A phenylalanine on the face of a helix, flanked by a glutamate and an aspartate, marks this site on the CRISPR-associated endoribonuclease Cas2 from Eubacteriales. The binder is a 118-residue nanobody. All structures and binding effects here are computed, not measured.

Target sequence: MENSNELKYRVLIIYDITEDKPRIKLSKLLSSYGVRVQKSAFEASLNKKQYEKLIFELDRYVGREDSIRMYKLYEDSEVITYGKADEAIFDDVIIV

Starting nanobody: EVQLVESGGGVVQPGGSLRLSCAASGFTISSYNTAWYRQAAGIERELIASIFTEGTTLYVDSVKGRFTISRDNSENTMYLQMNSLRAEDTGLYYCARLSEPNRNDKYWGQGTLVTVSS

Backbone model:
């Protein structure tokens, strides 16, 4: 109800974080926005405010040896999955 | 060429205020996401505040409520108003133009020193 959802950013976030503590913190942060699709990969559907906030927060996790990539996907971007990846689902409505 | 020049640093007592400026040239400051970082001795530069092209501002918790990022498009300048300064705010303050999507082109200023001490 807060946001009309007129515009959504479908994003894929992948990361390579060397140390355990920041990696676990990043995983917890990303879980608050979306769903884990691989060990070091999350997908999310974000409104503009969430998108900007996530960009801001992610900057804080990048150390010298670390990397984070965020891909903005189009609504009609094709995703083909094999194996257990079928458990990862985007949902525009989250009942919590 | 893209340039960012910080100014306004200095020595101030705890509880005091400073306003930092970041004069931009070679680009229009409102057309890019821009930010302030700080670097205390012995640690890596940390992002503390950002202003997005549409005007949204974000802050890390340690400065929220005390610092205000802003810009003046007619002067092509970004500002950081720092109030209620503490000893732990001491450090080198940098402004940056953040990368555009699909580009790895972040630009930095040279930094301006802020020292909070009695």

Numbering runs sequentially along each chain, not by an antibody scheme. That phenylalanine is target Phe56, and binder Leu47, Ser50, Leu58 and Val60 gather around it. Target Glu52 meets Phe52 and Thr56 of the binder's CDR2 loop, while target Asp59 meets framework Tyr37 and CDR3 Lys106. Every swap is made in the parent, meaning the best binder so far.

With Thr53 to Ser, we'd expect binding on par with the parent's. Neither side chain at this CDR2 position keeps in contact with the target, so the lost methyl group probably matters little. The parent stays.

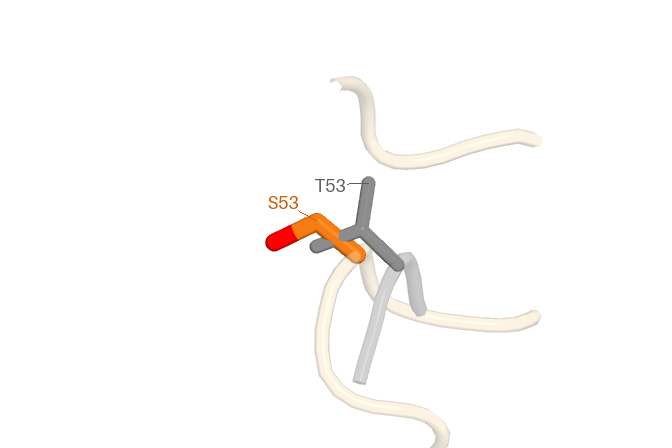
Thr53 to Ser, with the old side chain gray and the new one orange; target residues, blue in the close-ups, are too distant to appear here. Dashes in these pictures mark polar contacts in a single prediction; the text follows the consensus of the predictions, so the two can differ.

The Lys106 to Leu design is set against the parent, and its predicted binding is judged far worse. Lysine forms a salt bridge with target Asp59, which leucine cannot do, and the model can no longer place the binder reliably. That charge pair looks like an anchor.

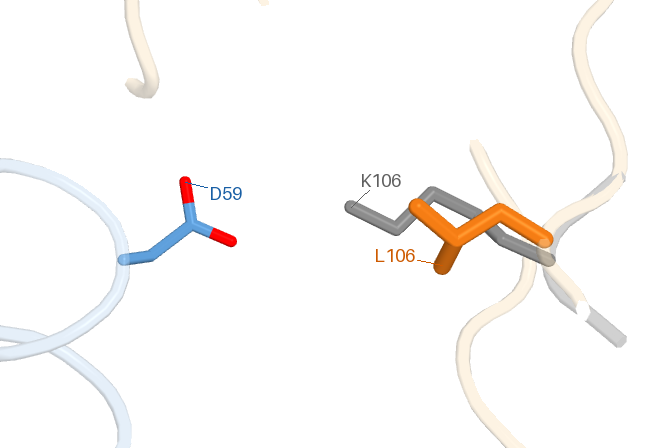
Lys106 to Leu beside target Asp59, with the variant laid onto the parent's pose.

Phe52 to Arg is predicted to weaken binding greatly. The binder's ring rests against target Glu52, and although arginine might seem a natural partner for that acid, no convincing pose emerges. The position may need nonpolar packing more than an opposite charge.

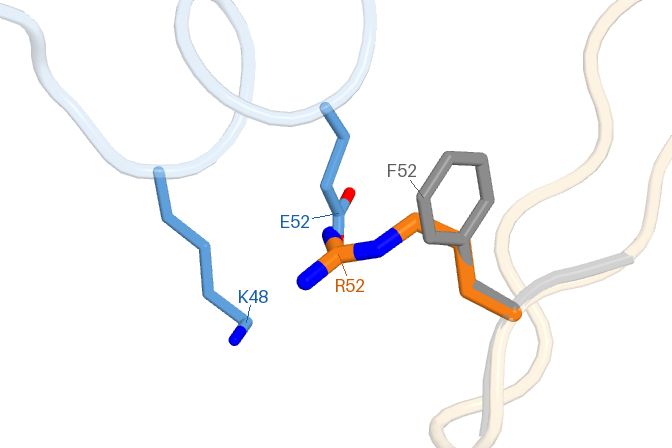
Phe52 to Arg near target Lys48 and Glu52, with the variant laid onto the parent's pose.

The next swap is Tyr59 to Ile, and modelled affinity falls steeply. This CDR2 tyrosine only grazes target Phe56, so its contacts don't explain why the binder's placement becomes uncertain. Perhaps the ring supports the nanobody's own structure.

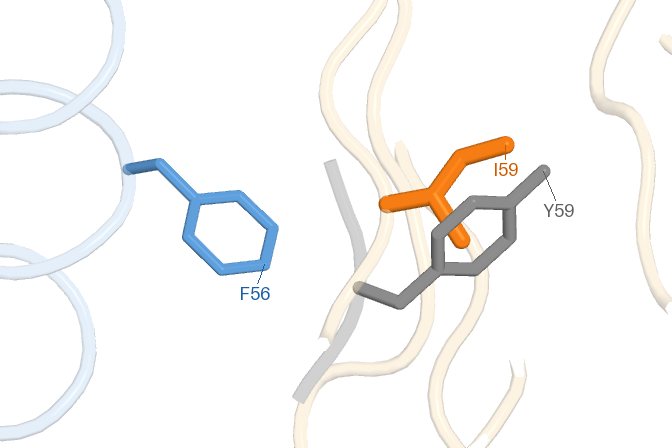
Tyr59 to Ile, shown with target Phe56.

Arg103 to Ile reads, in the prediction, as a better binder. Arginine has no lasting partner, whereas isoleucine packs against target Leu58 and Ile68 and makes a backbone-to-backbone hydrogen bond with the latter. The pose shifts: binder Glu100 gains a hydrogen bond to target Tyr51, and binder Pro101 pairs its backbone with target Met70 and leans on target Tyr71. A hydrophobic side chain here seems to seat CDR3 along the target's strand. This design becomes the parent.

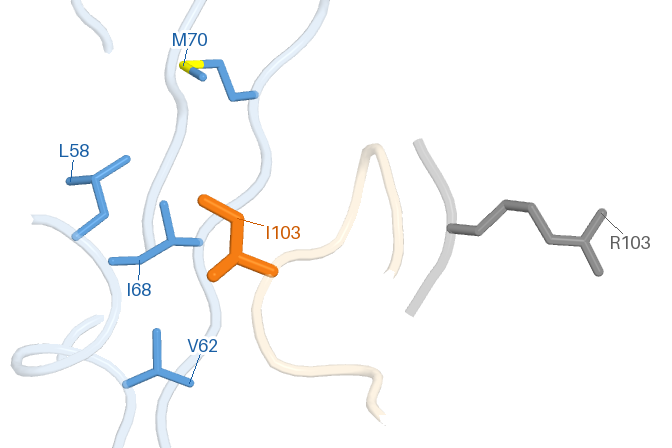
Arg103 to Ile among target Leu58, Val62, Ile68 and Met70, with the old binder laid onto the new pose.

Between the parent and the Glu100 to Gln design, the better predicted binder is the parent, by far. The hydrogen bond to target Tyr51 goes, the pose moves, and binder Pro101 and Asn102 lose contacts along target Arg69 to Tyr71. Glutamine has nearly the same shape and can also hydrogen bond, which points to the missing charge, perhaps because target Lys72 lies nearby.

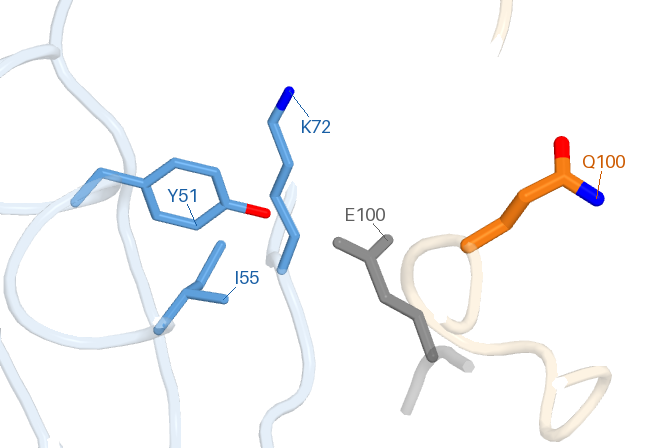
Glu100 to Gln, shown with target Tyr51, Ile55 and Lys72.

For Ile103 to Leu, we'd expect much weaker binding than the parent's. Leucine keeps none of the contacts with target Leu58 and Ile68, the binder shifts, and its hydrogen bonds to target Tyr51 and Met70 disappear. Hydrophobicity alone seems insufficient; the fit may depend on isoleucine's branching close to the backbone.

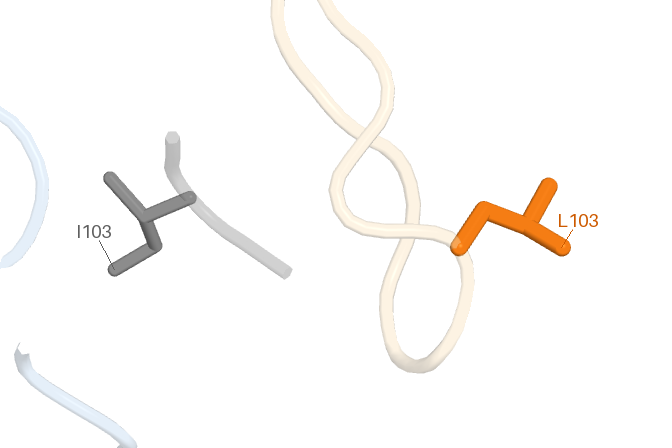
Ile103 to Leu, with the old binder laid onto the new pose and no target residue near enough to draw.

A design combining Phe52 to Arg with Asn104 to Phe is judged far worse than the parent in computed binding. In the parent, the phenylalanine touches target Glu52 and Ile55, and the asparagine touches target Val62 and Ser67. The variant finds no dependable pose. The arginine swap was damaging alone, so this says little about phenylalanine at 104.

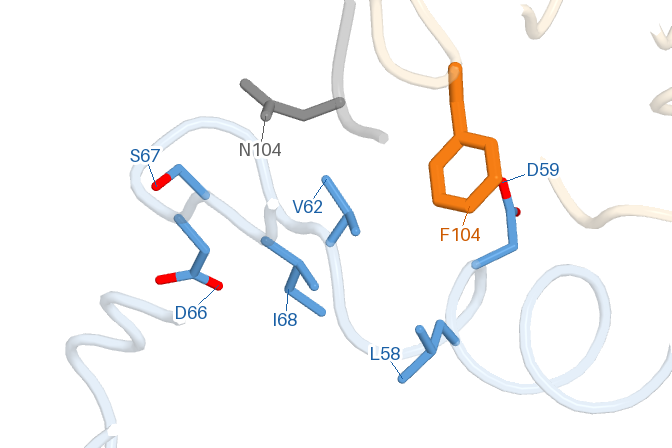
Asn104 to Phe near target Val62, Asp66 and Ser67, with the variant laid onto the parent's pose.

Asn104 to His sharply weakens predicted binding. Packing against target Val62 and Ser67 is lost, and neighbouring binder Asn102 comes away from target Arg69. The imidazole ring may be too bulky for a spot that accommodates a small amide.

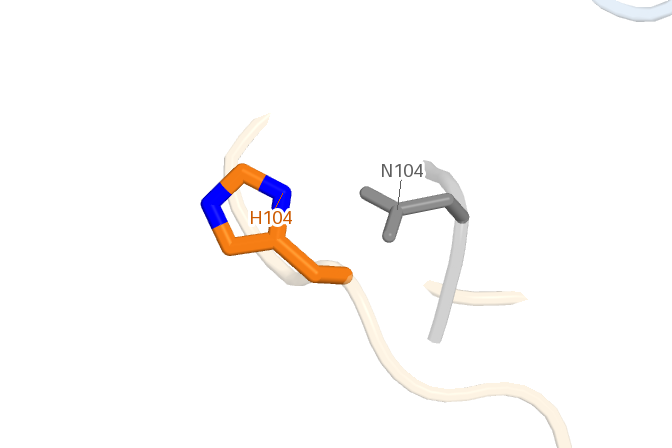
Asn104 to His, with the old binder laid onto the new pose and no target residue within drawing range.

When the swap is Thr56 to Lys, modelled affinity drops a long way. Threonine both hydrogen bonds to target Glu52 and packs against it, and with lysine the complex is no longer well defined. A short hydroxyl side chain apparently suits this glutamate better than a long, flexible cation, which might also be repelled by target Lys48.

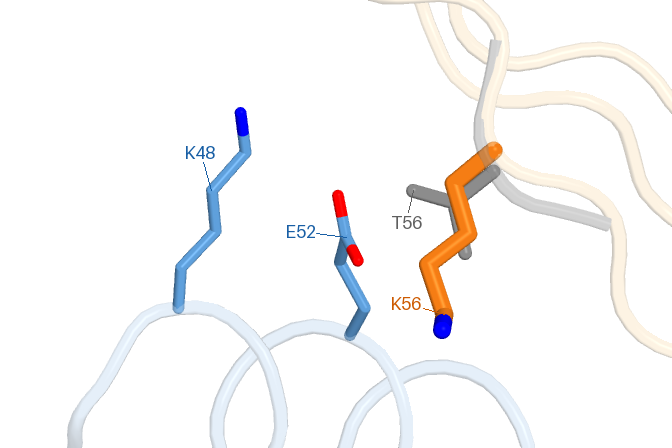
Thr56 to Lys, shown with target Lys48 and Glu52.

Pro101 to Gln comes out of the calculation as a likely better binder. The backbone hydrogen bond with target Met70 survives, the packing on target Tyr71 goes, and binder Glu100 now also rests against target Tyr51. Glutamine adds no contact of its own, so the gain may come from freeing the loop of proline's constraint. The swap is carried forward.

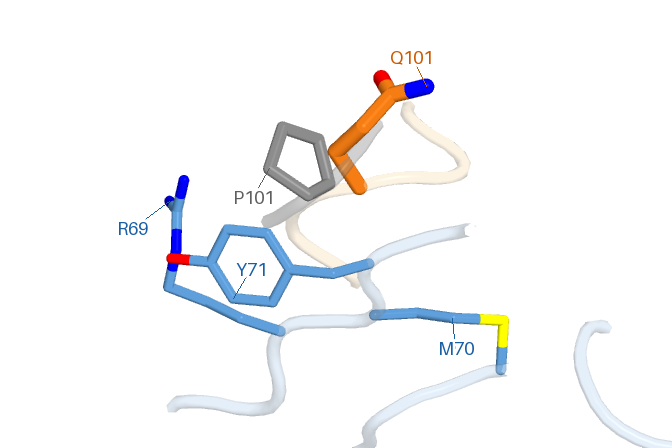
Pro101 to Gln alongside target Arg69, Met70 and Tyr71.

Of the parent and a design with both Ser50 to Thr and Glu54 to Ser, the better predicted binder is the new design. Threonine keeps serine's contact with target Phe56 and brings an extra methyl group. At binder position 54, packing and a salt bridge with target Lys48 give way to a hydrogen bond with target Glu52, plausibly easing repulsion between the two acids. Neither swap can be credited alone, and both pass into the new parent.

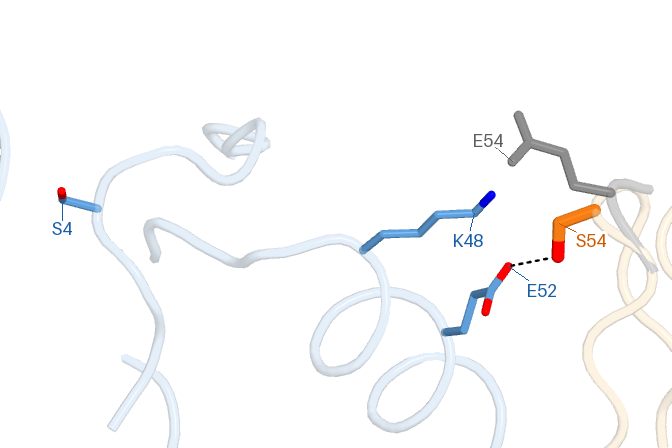
Glu54 to Ser, shown with target Ser4, Lys48 and Glu52.

With Phe52 to Ile and Asn102 to Ile together, we'd expect binding far below the parent's. Isoleucine at 52 still touches target Glu52 but no longer reaches target Ile55. Isoleucine at 102 still lies against target Arg69 but gives up the hydrogen bond to it. Either loss, or both, could be responsible.

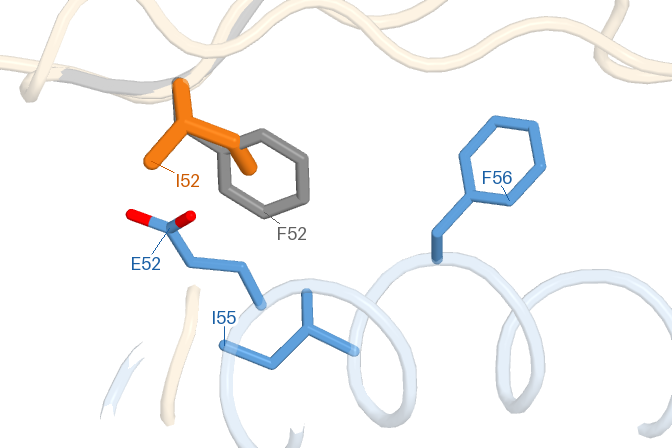
Phe52 to Ile facing target Glu52, Ile55 and Phe56.

The Asn102 to Pro design is weighed against the parent, and its modelled binding is much worse. Both the hydrogen bond and the packing with target Arg69 vanish, and binder Glu100 lets go of target Tyr51 and Ile55. Proline removes the side-chain amide and restricts the backbone, which may explain why the damage spreads along CDR3.

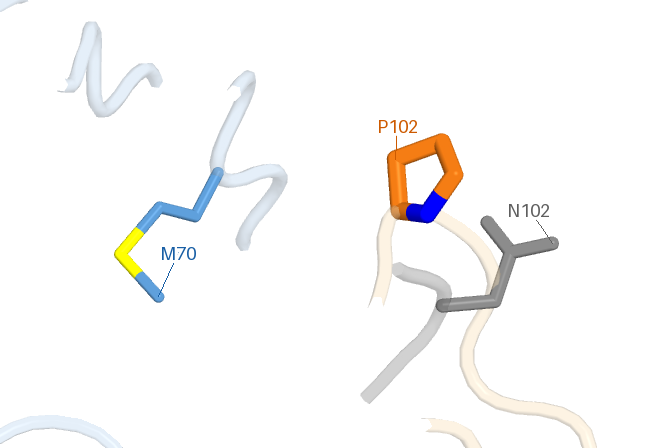
Asn102 to Pro near target Met70, with the old binder laid onto the new pose.

Tyr59 to Phe leaves predicted binding essentially unchanged. Either ring just brushes target Phe56. Taken with the isoleucine result, this suggests that the aromatic ring matters and the hydroxyl is dispensable. The parent keeps its tyrosine.

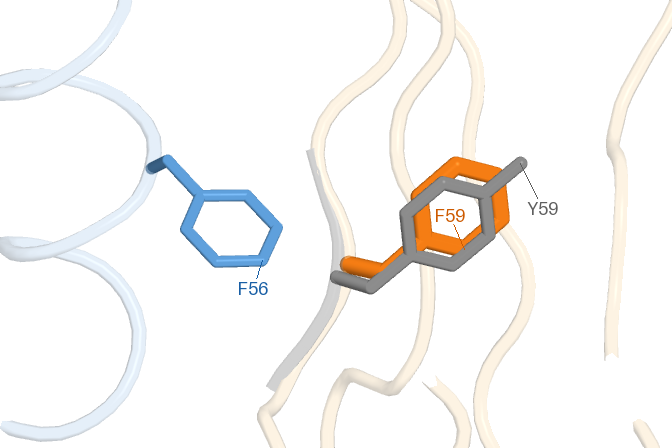
Tyr59 to Phe, shown with target Phe56.

The binder next takes Thr50 to Val and Asn104 to Thr, and its computed affinity falls. Valine still meets target Phe56, and threonine still meets target Val62 and Ser67, but binder Glu100 loses its packing against target Ile55. The contacts at the swapped positions don't account for the drop, and the two swaps can't be separated.

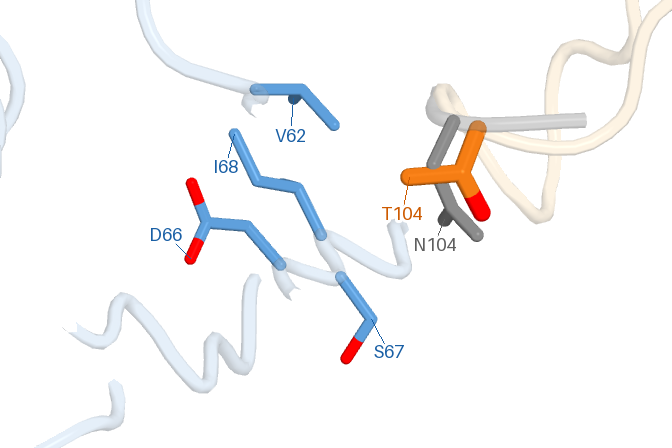
Asn104 to Thr among target Val62, Asp66, Ser67 and Ile68.

Phe52 to Lys registers in the prediction as a far poorer binder. The ring that spans target Glu52 and Ile55 is gone, and no trustworthy pose remains. As with arginine, a positive charge seems no substitute for a broad nonpolar surface.

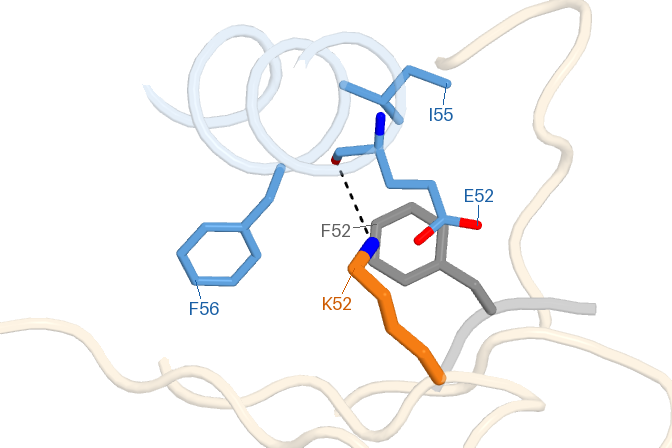
Phe52 to Lys facing target Glu52, Ile55 and Phe56.

The best design of the series carries Ser50 to Thr, Glu54 to Ser, Pro101 to Gln and Arg103 to Ile. It is predicted to bind far better than the start, with a confidently modelled interface.

Final nanobody: EVQLVESGGGVVQPGGSLRLSCAASGFTISSYNTAWYRQAAGIERELIATIFTSGTTLYVDSVKGRFTISRDNSENTMYLQMNSLRAEDTGLYYCARLSEQNINDKYWGQGTLVTVSS

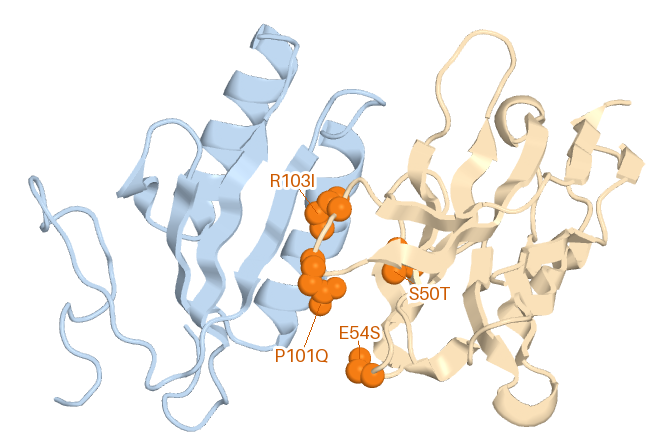
The whole final complex, with the target pale blue, the binder pale orange and the side chains that differ from the start as orange spheres.

The predictions favor a binder that covers the target's helix and lays CDR3 along the adjacent strand. On the helix, binder Leu47, Thr50, Leu58 and Val60 surround target Phe56, while binder Tyr37 and a positive Lys106 hold target Asp59. Target Glu52 is best met by short hydroxyl side chains at binder positions 54 and 56, although Ser54 is only tested alongside Thr50. Phenylalanine is preferred at binder position 52, and an aromatic ring at 59.

In CDR3, the predictions favor an acidic Glu100, which in the final model touches target Tyr51 and Ile55 and forms a salt bridge with target Lys72. Binder Gln101 and Ile103 pair their backbones with target Met70 and Ile68, respectively, and the isoleucine side chain sits against target Leu58, Val62 and Ile68. Compact, polar asparagines suit binder positions 102 and 104. The swaps to avoid, on these predictions, are those that put long cations at binder positions 52 or 56, remove the charge at 100 or 106, or introduce proline at 102, a ring at 104, or even so close a relative as leucine at 103.